# Tuning a minibinder against a methionine sulfoxide reductase

The target, peptide-methionine (R)-S-oxide reductase from Actinomycetota: MNTTTSGVYRCRACNADLFRSDAKFDSHCGWPSFYQPSDRDNVILREDRGLGTIRTEVLCGTCGSHLGHVFDDAPQTPTGDRYCINSVSLMLDGQD

The starting binder, a 63-residue minibinder: QHYLPLRIDEIDFINMTGKPLEDYESISDNPKILEIIIEKGDYLILTSYNPEFGKEYNALKRL

Predicted complex (target, then binder):
């Protein structure tokens, strides 16, 4: 069974290129996790001021659709970041 | 298709779909999470649950 899907993850709302499969890693939480977007300009980061902790919301940079959150708790990755993204917010292009 | 992204809440979800979240089957094979995509009228409703972050309700409105 192939547990890694190659390709480009696009915004379900507007089809914008958001994440690449080569930045995807297994965070063991069951959601797709990425250590970087396809391009930093392709997402907007917004401070989430709810609750007792500061979290950073990730929005599609083109349409503003809510995608998920980013954390800096993945030191095992090249960037140290964990973009935890709702899988229903993405569409995966097929691999050629 | 051009969509307008909307953040919605649980009450909006029930009003738009007619059923509470518990009545839907997840499209995910992972028993720890729930992923739901529902077409209803002019809306594509995107709902997910993760025990770490809870429920997130979103919708895309067809323009």
């Amino acid at each position: 069974m192939n547990t890694t899907t190659s390709g480009v993850y696009r915004c379900r709302a507007c089809n914008a290129d958001l994440f690449r499969s080569d930045a995807k890693f297994d965070s063991h939480c069951g959601w797709p996790s990425f250590y970087q977007p396809s391009d930093r300009d392709n997402v907007i980061l917004r401070e989430d001021r709810g609750l007792g902790t500061i979290r950073t919301e990730v929005l599609c940079g083109t349409c503003g659709s809510h995608l998920g959150h980013v954390f800096d708790d993945a030191p095992q990755t090249p960037t140290g970041d964990r973009y935890c993204i709702n899988s229903v917010s993405l569409m995966l292009d097929g691999q050629d | 298709q051009h969509y307008l992204p909307l953040r919605i809440d649980e009450i909006d979800f029930i009003n738009m779909t007619g059923k509470p979240l518990e009545d839907y089957e997840s499209i995910s094979d992972n028993p720890k999470i729930l992923e739901i995509i529902i077409e209803k009228g002019d809306y594509l409703i995107l709902t997910s649950y993760n025990p770490e972050f809870g429920k997130e309700y979103n919708a895309l409105k067809r323009l």

The site is built largely from target loops, which supply R12 to C14, C29 to W31, C63 to H66, and N86. Strands add E57, F71, R82 and C84, and a helix adds S87 and V88. The binder meets this surface mainly with four strands.

All structures and binding outcomes here come from computation, not from measurement. Each trial makes one or two replacements in the incumbent, the best design so far, and is compared with it. A variant's replacements are carried forward only if it becomes the incumbent.

## Strand 4 and an outlying loop

Trial 1. Carrying F53N and E56S, the binder is predicted to bind far worse than the incumbent. Binder F53 packs against target F71 and C84, while E56 hydrogen-bonds to target H66 and N86. The variant cannot be placed reliably, so its contacts are unknown. Asparagine offers little hydrophobic surface and serine may be too short to reach E56's partners, but either or both could be responsible.

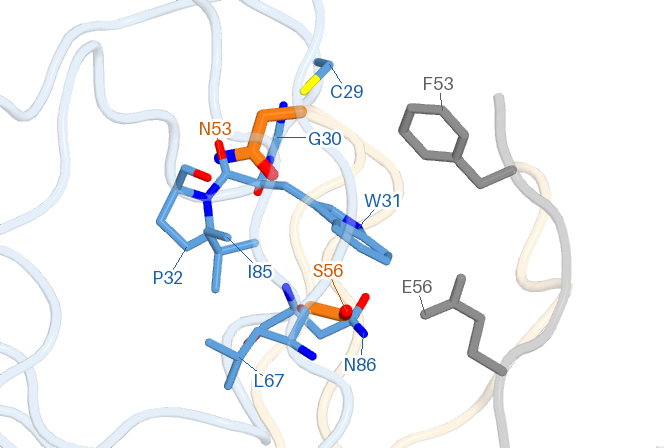
F53N and E56S, laid onto the earlier design's pose near target W31 and N86, with old side chains gray, new ones orange and target residues blue. In every panel, a dashed line is a polar contact in that particular model; the description keeps to bonds found in a majority of the models.

Trial 2. The binder bearing L60A is expected to stick to the target less well than the incumbent. Binder L60 rests on target A13, and with alanine there no dependable pose emerges. A lone methyl group probably cannot span the gap that leucine fills.

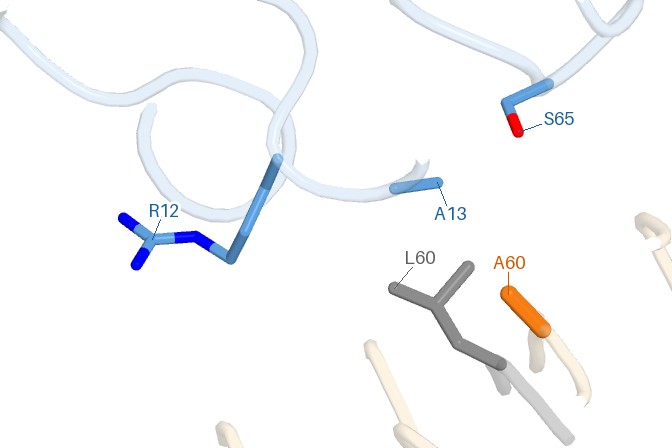
L60A beside target R12, A13 and S65.

Trial 3. Following E25P, the complex shows essentially unchanged predicted binding. Neither glutamate nor proline makes a lasting target contact from this binder loop, which apparently tolerates both the lost charge and the stiffer backbone.

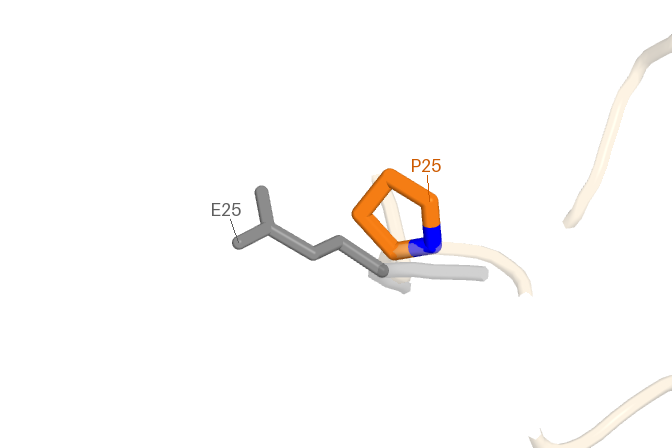
E25P, with no target residue close enough to draw.

Trial 4. It would seem that F53P with L60Y leaves predicted affinity far lower. The original side chains cover target F71, C84 and A13, and the variant has no trustworthy pose. Proline lacks the backbone NH that strands use for pairing, and tyrosine may crowd the space leucine occupies. The trial does not separate these possibilities.

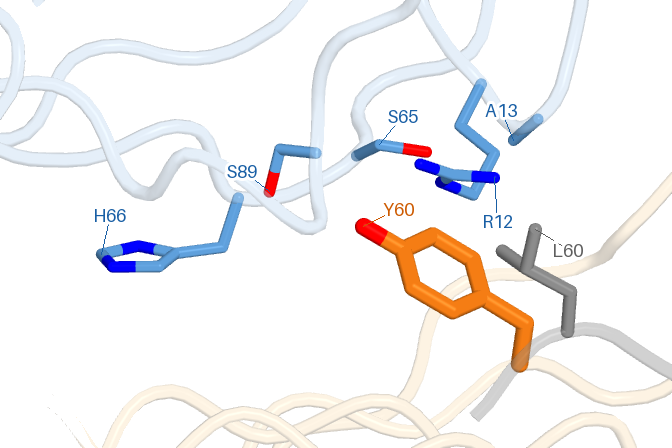
L60Y near target R12, A13, S65 and H66.

## Around the target's C29 and W31

Trial 5. Carrying N50M, the binder is predicted to bind about as well as the incumbent. On strand 3, N50 lies against target W31. Methionine keeps that contact and also packs on target C29, so a flexible nonpolar chain fits here, although the extra contact brings no clear benefit.

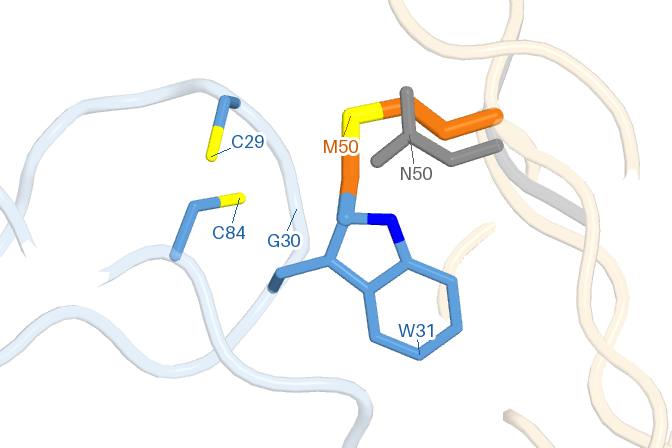
N50M beside target C29, G30 and W31.

Trial 6. The binder bearing E35Q and E52K is modelled as holding the target more weakly than the incumbent. Binder E35, on strand 2, hydrogen-bonds to target S87 and packs on V88, while E52, in a loop, only grazes target C29. The variant's placement is uncertain. It loses two negative charges and gains a positive one, which may suit this surface poorly, but neither replacement is tested alone.

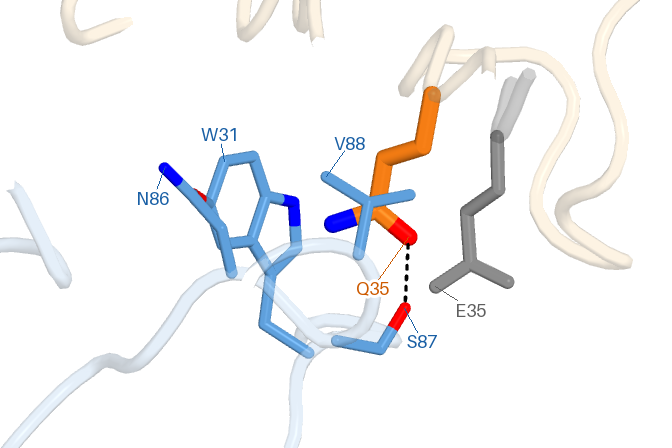
E35Q near target W31, N86, S87 and V88.

Trial 7. Following F53L and E56D, the complex shows little change in computed binding. Binder L53 still packs on target F71 and C84 and adds W31, while D56 keeps the hydrogen bonds to target H66 and N86. Unlike the pair in trial 1, these replacements preserve a hydrophobe and a carboxylate, suggesting that chemical class matters more here than exact shape.

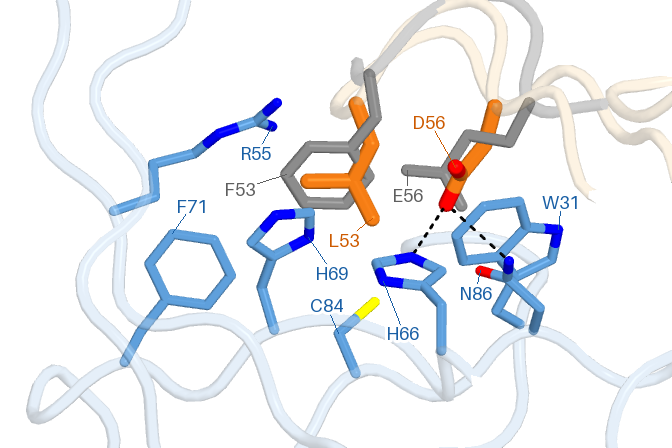
F53L and E56D among target W31, H66, F71, C84 and N86.

Trial 8. E52F with F53L would seem to leave predicted affinity about where it was. Binder F52 packs on target C29, which glutamate only brushes, and L53 again touches target W31, F71 and C84. As in trial 5, more nonpolar contact with C29 comes without an evident gain.

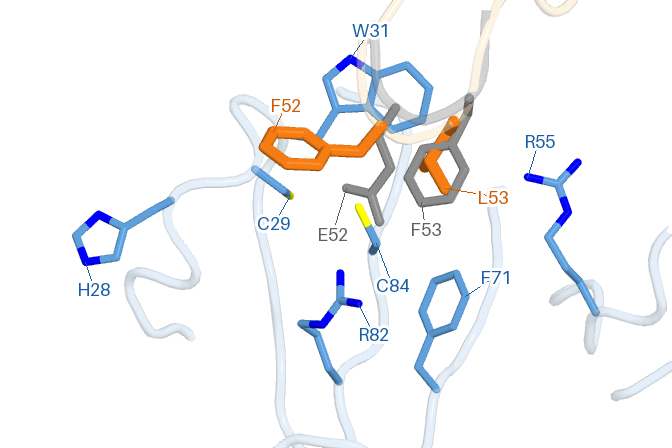
E52F and F53L near target C29, W31, F71 and R82.

## Strand 1 and the target's R12 to C14 loop

Trial 9. Carrying H2R, the binder is predicted to bind better than the incumbent. Binder H2 has no persistent partner, whereas R2 packs against target C14. Arginine's long, flexible side chain probably reaches a part of the loop that histidine cannot. This variant becomes the incumbent.

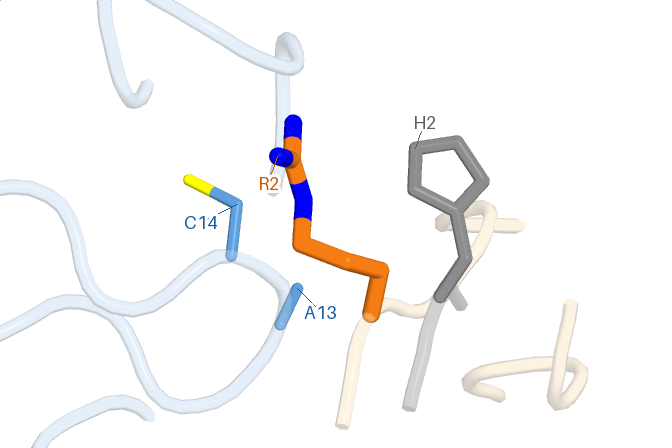
H2R beside target A13 and C14.

Trial 10. The binder bearing R2Y and L46Y is expected to grip the target less well than the incumbent. Binder R2 contacts target C14, and L46, on strand 3, packs on target R12 and V88. No reliable pose is found for the variant. A rigid ring might fail to mimic arginine at position 2, or prove too bulky at 46. The incumbent keeps R2 and L46.

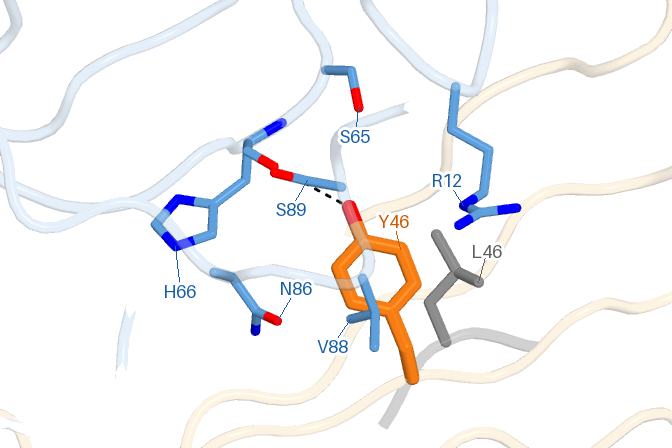
L46Y near target R12, H66, N86 and V88.

## Facing the target's N86, S87 and V88

Trial 11. Following I36A and T47G, the complex shows greatly improved predicted binding. The local changes are small: position 36 loses a glancing contact with target V88, and position 47 acquires one. Elsewhere, relative to the incumbent, binder L44 gains packing on target R12, F53 on C29, and E56 on W31.

Removing two branched side chains may let strands 2 and 3 settle more snugly against the target. That is an inference, and the credit belongs to the pair. Both replacements join R2 in the new incumbent.

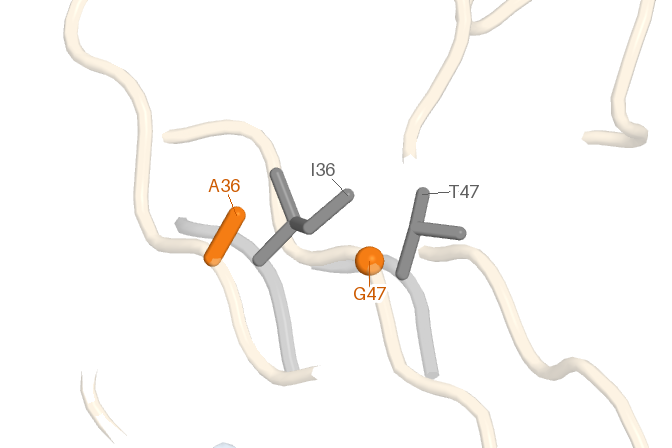
I36A and T47G, with no target residue close enough to draw.

Trial 12. It would seem that E35M leaves computed affinity far lower. In the incumbent, binder E35 hydrogen-bonds to target W31 and S87 and packs on V88. Methionine touches all three but makes neither hydrogen bond, and binder E56 loses its packing on W31. This single replacement indicates that filling the space is not enough: the site appears to need the carboxylate's polar interactions.

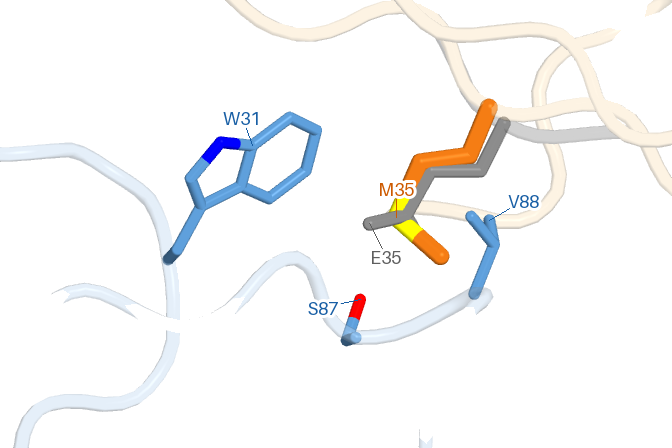
E35M beside target W31, S87 and V88.

Trial 13. Carrying L46I and E52K, the binder is predicted to bind far worse than the incumbent. Binder I46 packs on target V88, as leucine does. E52 lightly touches target C29 and R82, whereas K52 packs on C29 alone. Farther off, binder S48 loses a hydrogen bond to target N86, and L44 and E56 lose their packing on target R12 and W31, respectively.

Lysine may be unwelcome near the positive R82, which would also fit trial 6. Isoleucine's branching close to the backbone could equally disturb the fit of strand 3.

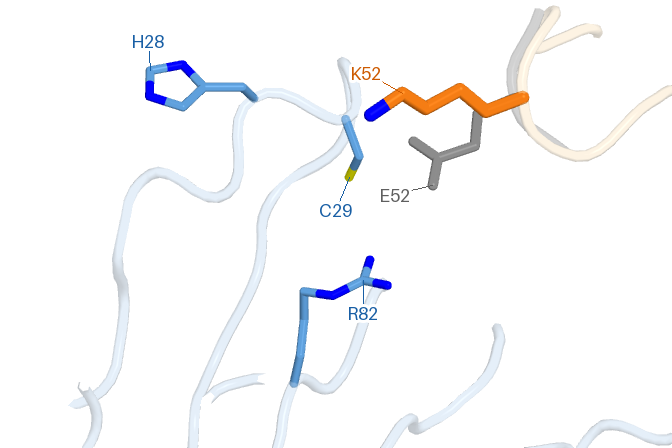
E52K near target H28, C29 and R82.

## The binder's periphery and the target's C63 to S65 loop

Trial 14. The binder bearing I11E and K55Y is predicted to stick to the target better than the incumbent. Neither position 11, in the binder's first helix, nor position 55, on strand 4, touches the target consistently before or after. The contacts do not explain the gain, though an effect on the binder's fold or overall charge is possible. Both replacements pass into the new incumbent.

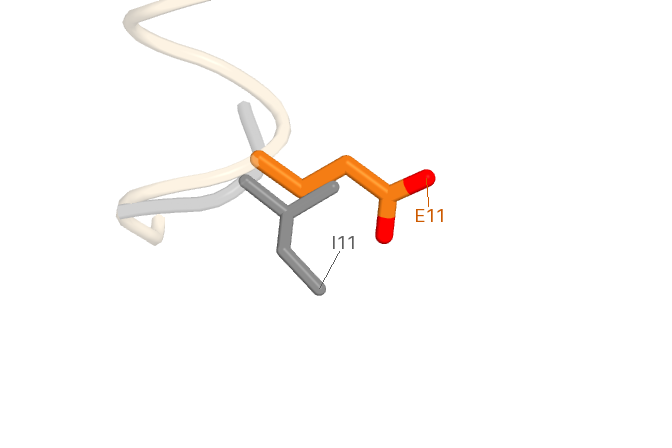
I11E, with no target residue close enough to draw.

Trial 15. Following P5A, the complex shows impaired binding in the prediction. Binder P5, on strand 1, packs on target C63 and S65. Alanine retains only S65, and a contact gained between binder L46 and target R12 does not compensate. Proline's ring probably supplies both surface for C63 and a useful restraint on the backbone.

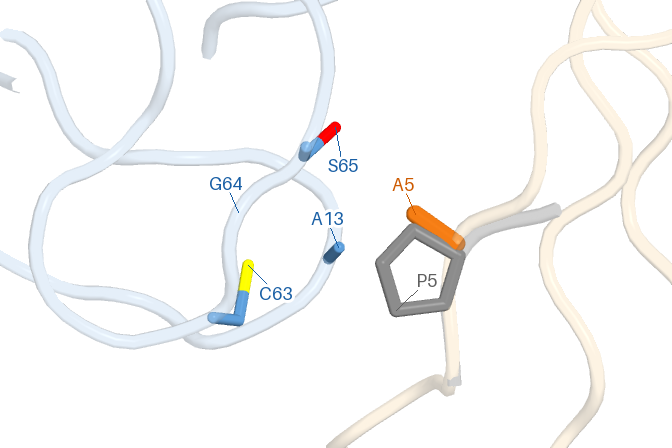
P5A beside target C63, G64 and S65.

## Strands 2 and 3 against the target's W31

Trial 16. E35R with N50Y would seem to leave predicted affinity far lower. In the incumbent, binder E35 hydrogen-bonds to target W31 and S87, while N50 packs on W31 and hydrogen-bonds to the backbone of target C29. The variant finds no convincing pose. Arginine's side chain cannot accept hydrogen bonds as glutamate's does, which fits trial 12, but the bulk of tyrosine may also contribute.

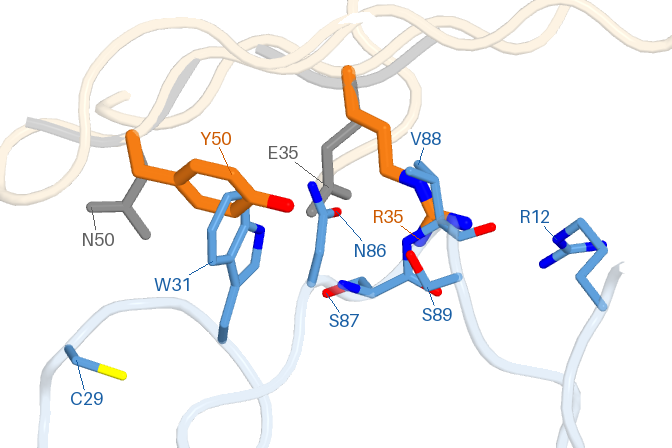
E35R and N50Y, laid onto the earlier design's pose near target C29, W31, S87 and V88.

Trial 17. Carrying L44I and S48E, the binder is expected to bind far worse than the incumbent. Binder L44 packs on target R12, a contact isoleucine does not sustain. S48 packs on target W31 and hydrogen-bonds to N86. Glutamate touches both, but its hydrogen bond goes to W31 instead. The lost packing, a larger charged group in serine's place, or both could account for the decline.

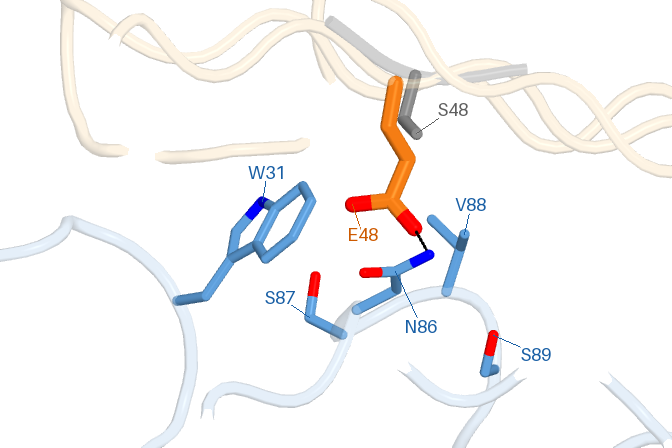
S48E among target W31, N86, S87 and V88.

## What the target wants from a binder

The best design overall comes from trial 14 and carries H2R, I11E, I36A, T47G and K55Y. It has a confidently modelled interface and is predicted to bind far better than the starting binder.

Its sequence: QRYLPLRIDEEDFINMTGKPLEDYESISDNPKILEAIIEKGDYLILGSYNPEFGYEYNALKRL

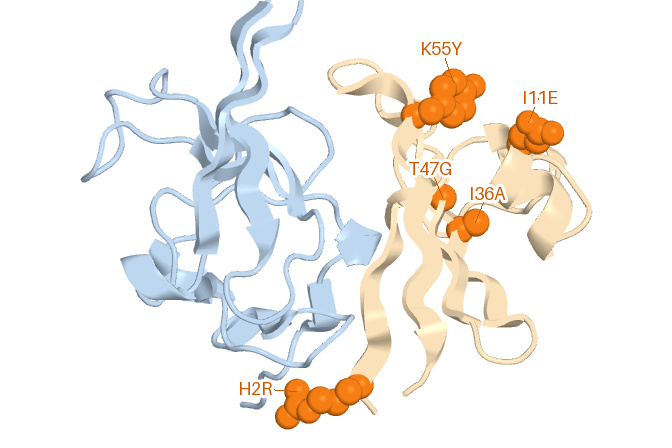
The whole final complex, with the target pale blue, the binder pale orange and side chains that differ from the start as orange spheres.

The predictions favor polar partners around target W31, H66, N86 and S87. Binder E35 has the clearest support, with hydrogen bonds to W31 and S87. They also favor keeping a carboxylate at 56 for H66 and N86, and a small serine at 48, although these positions are varied only in pairs.

For packing, they favor phenylalanine or leucine at binder position 53 against target F71 and C84, leucine at 60 against A13, and proline at 5 against C63 and S65. Leucines at 44 and 46 are the safer choices for target R12 and V88. Arginine at 2 helps, and in the best design it hydrogen-bonds to the backbone of target C14. Binder R7 and E52 form salt bridges with target E57 and R82, respectively, though R7 is never varied.

Positions with little direct contact matter too: the predictions favor A36 with G47, and E11 with Y55, each as a pair. They argue against removing the acid at 35 or trimming 5 or 60 to alanine, and less conclusively against lysine at 52 and asparagine or proline at 53. Extra nonpolar contact with target C29 from position 50 or 52 offers no clear predicted advantage.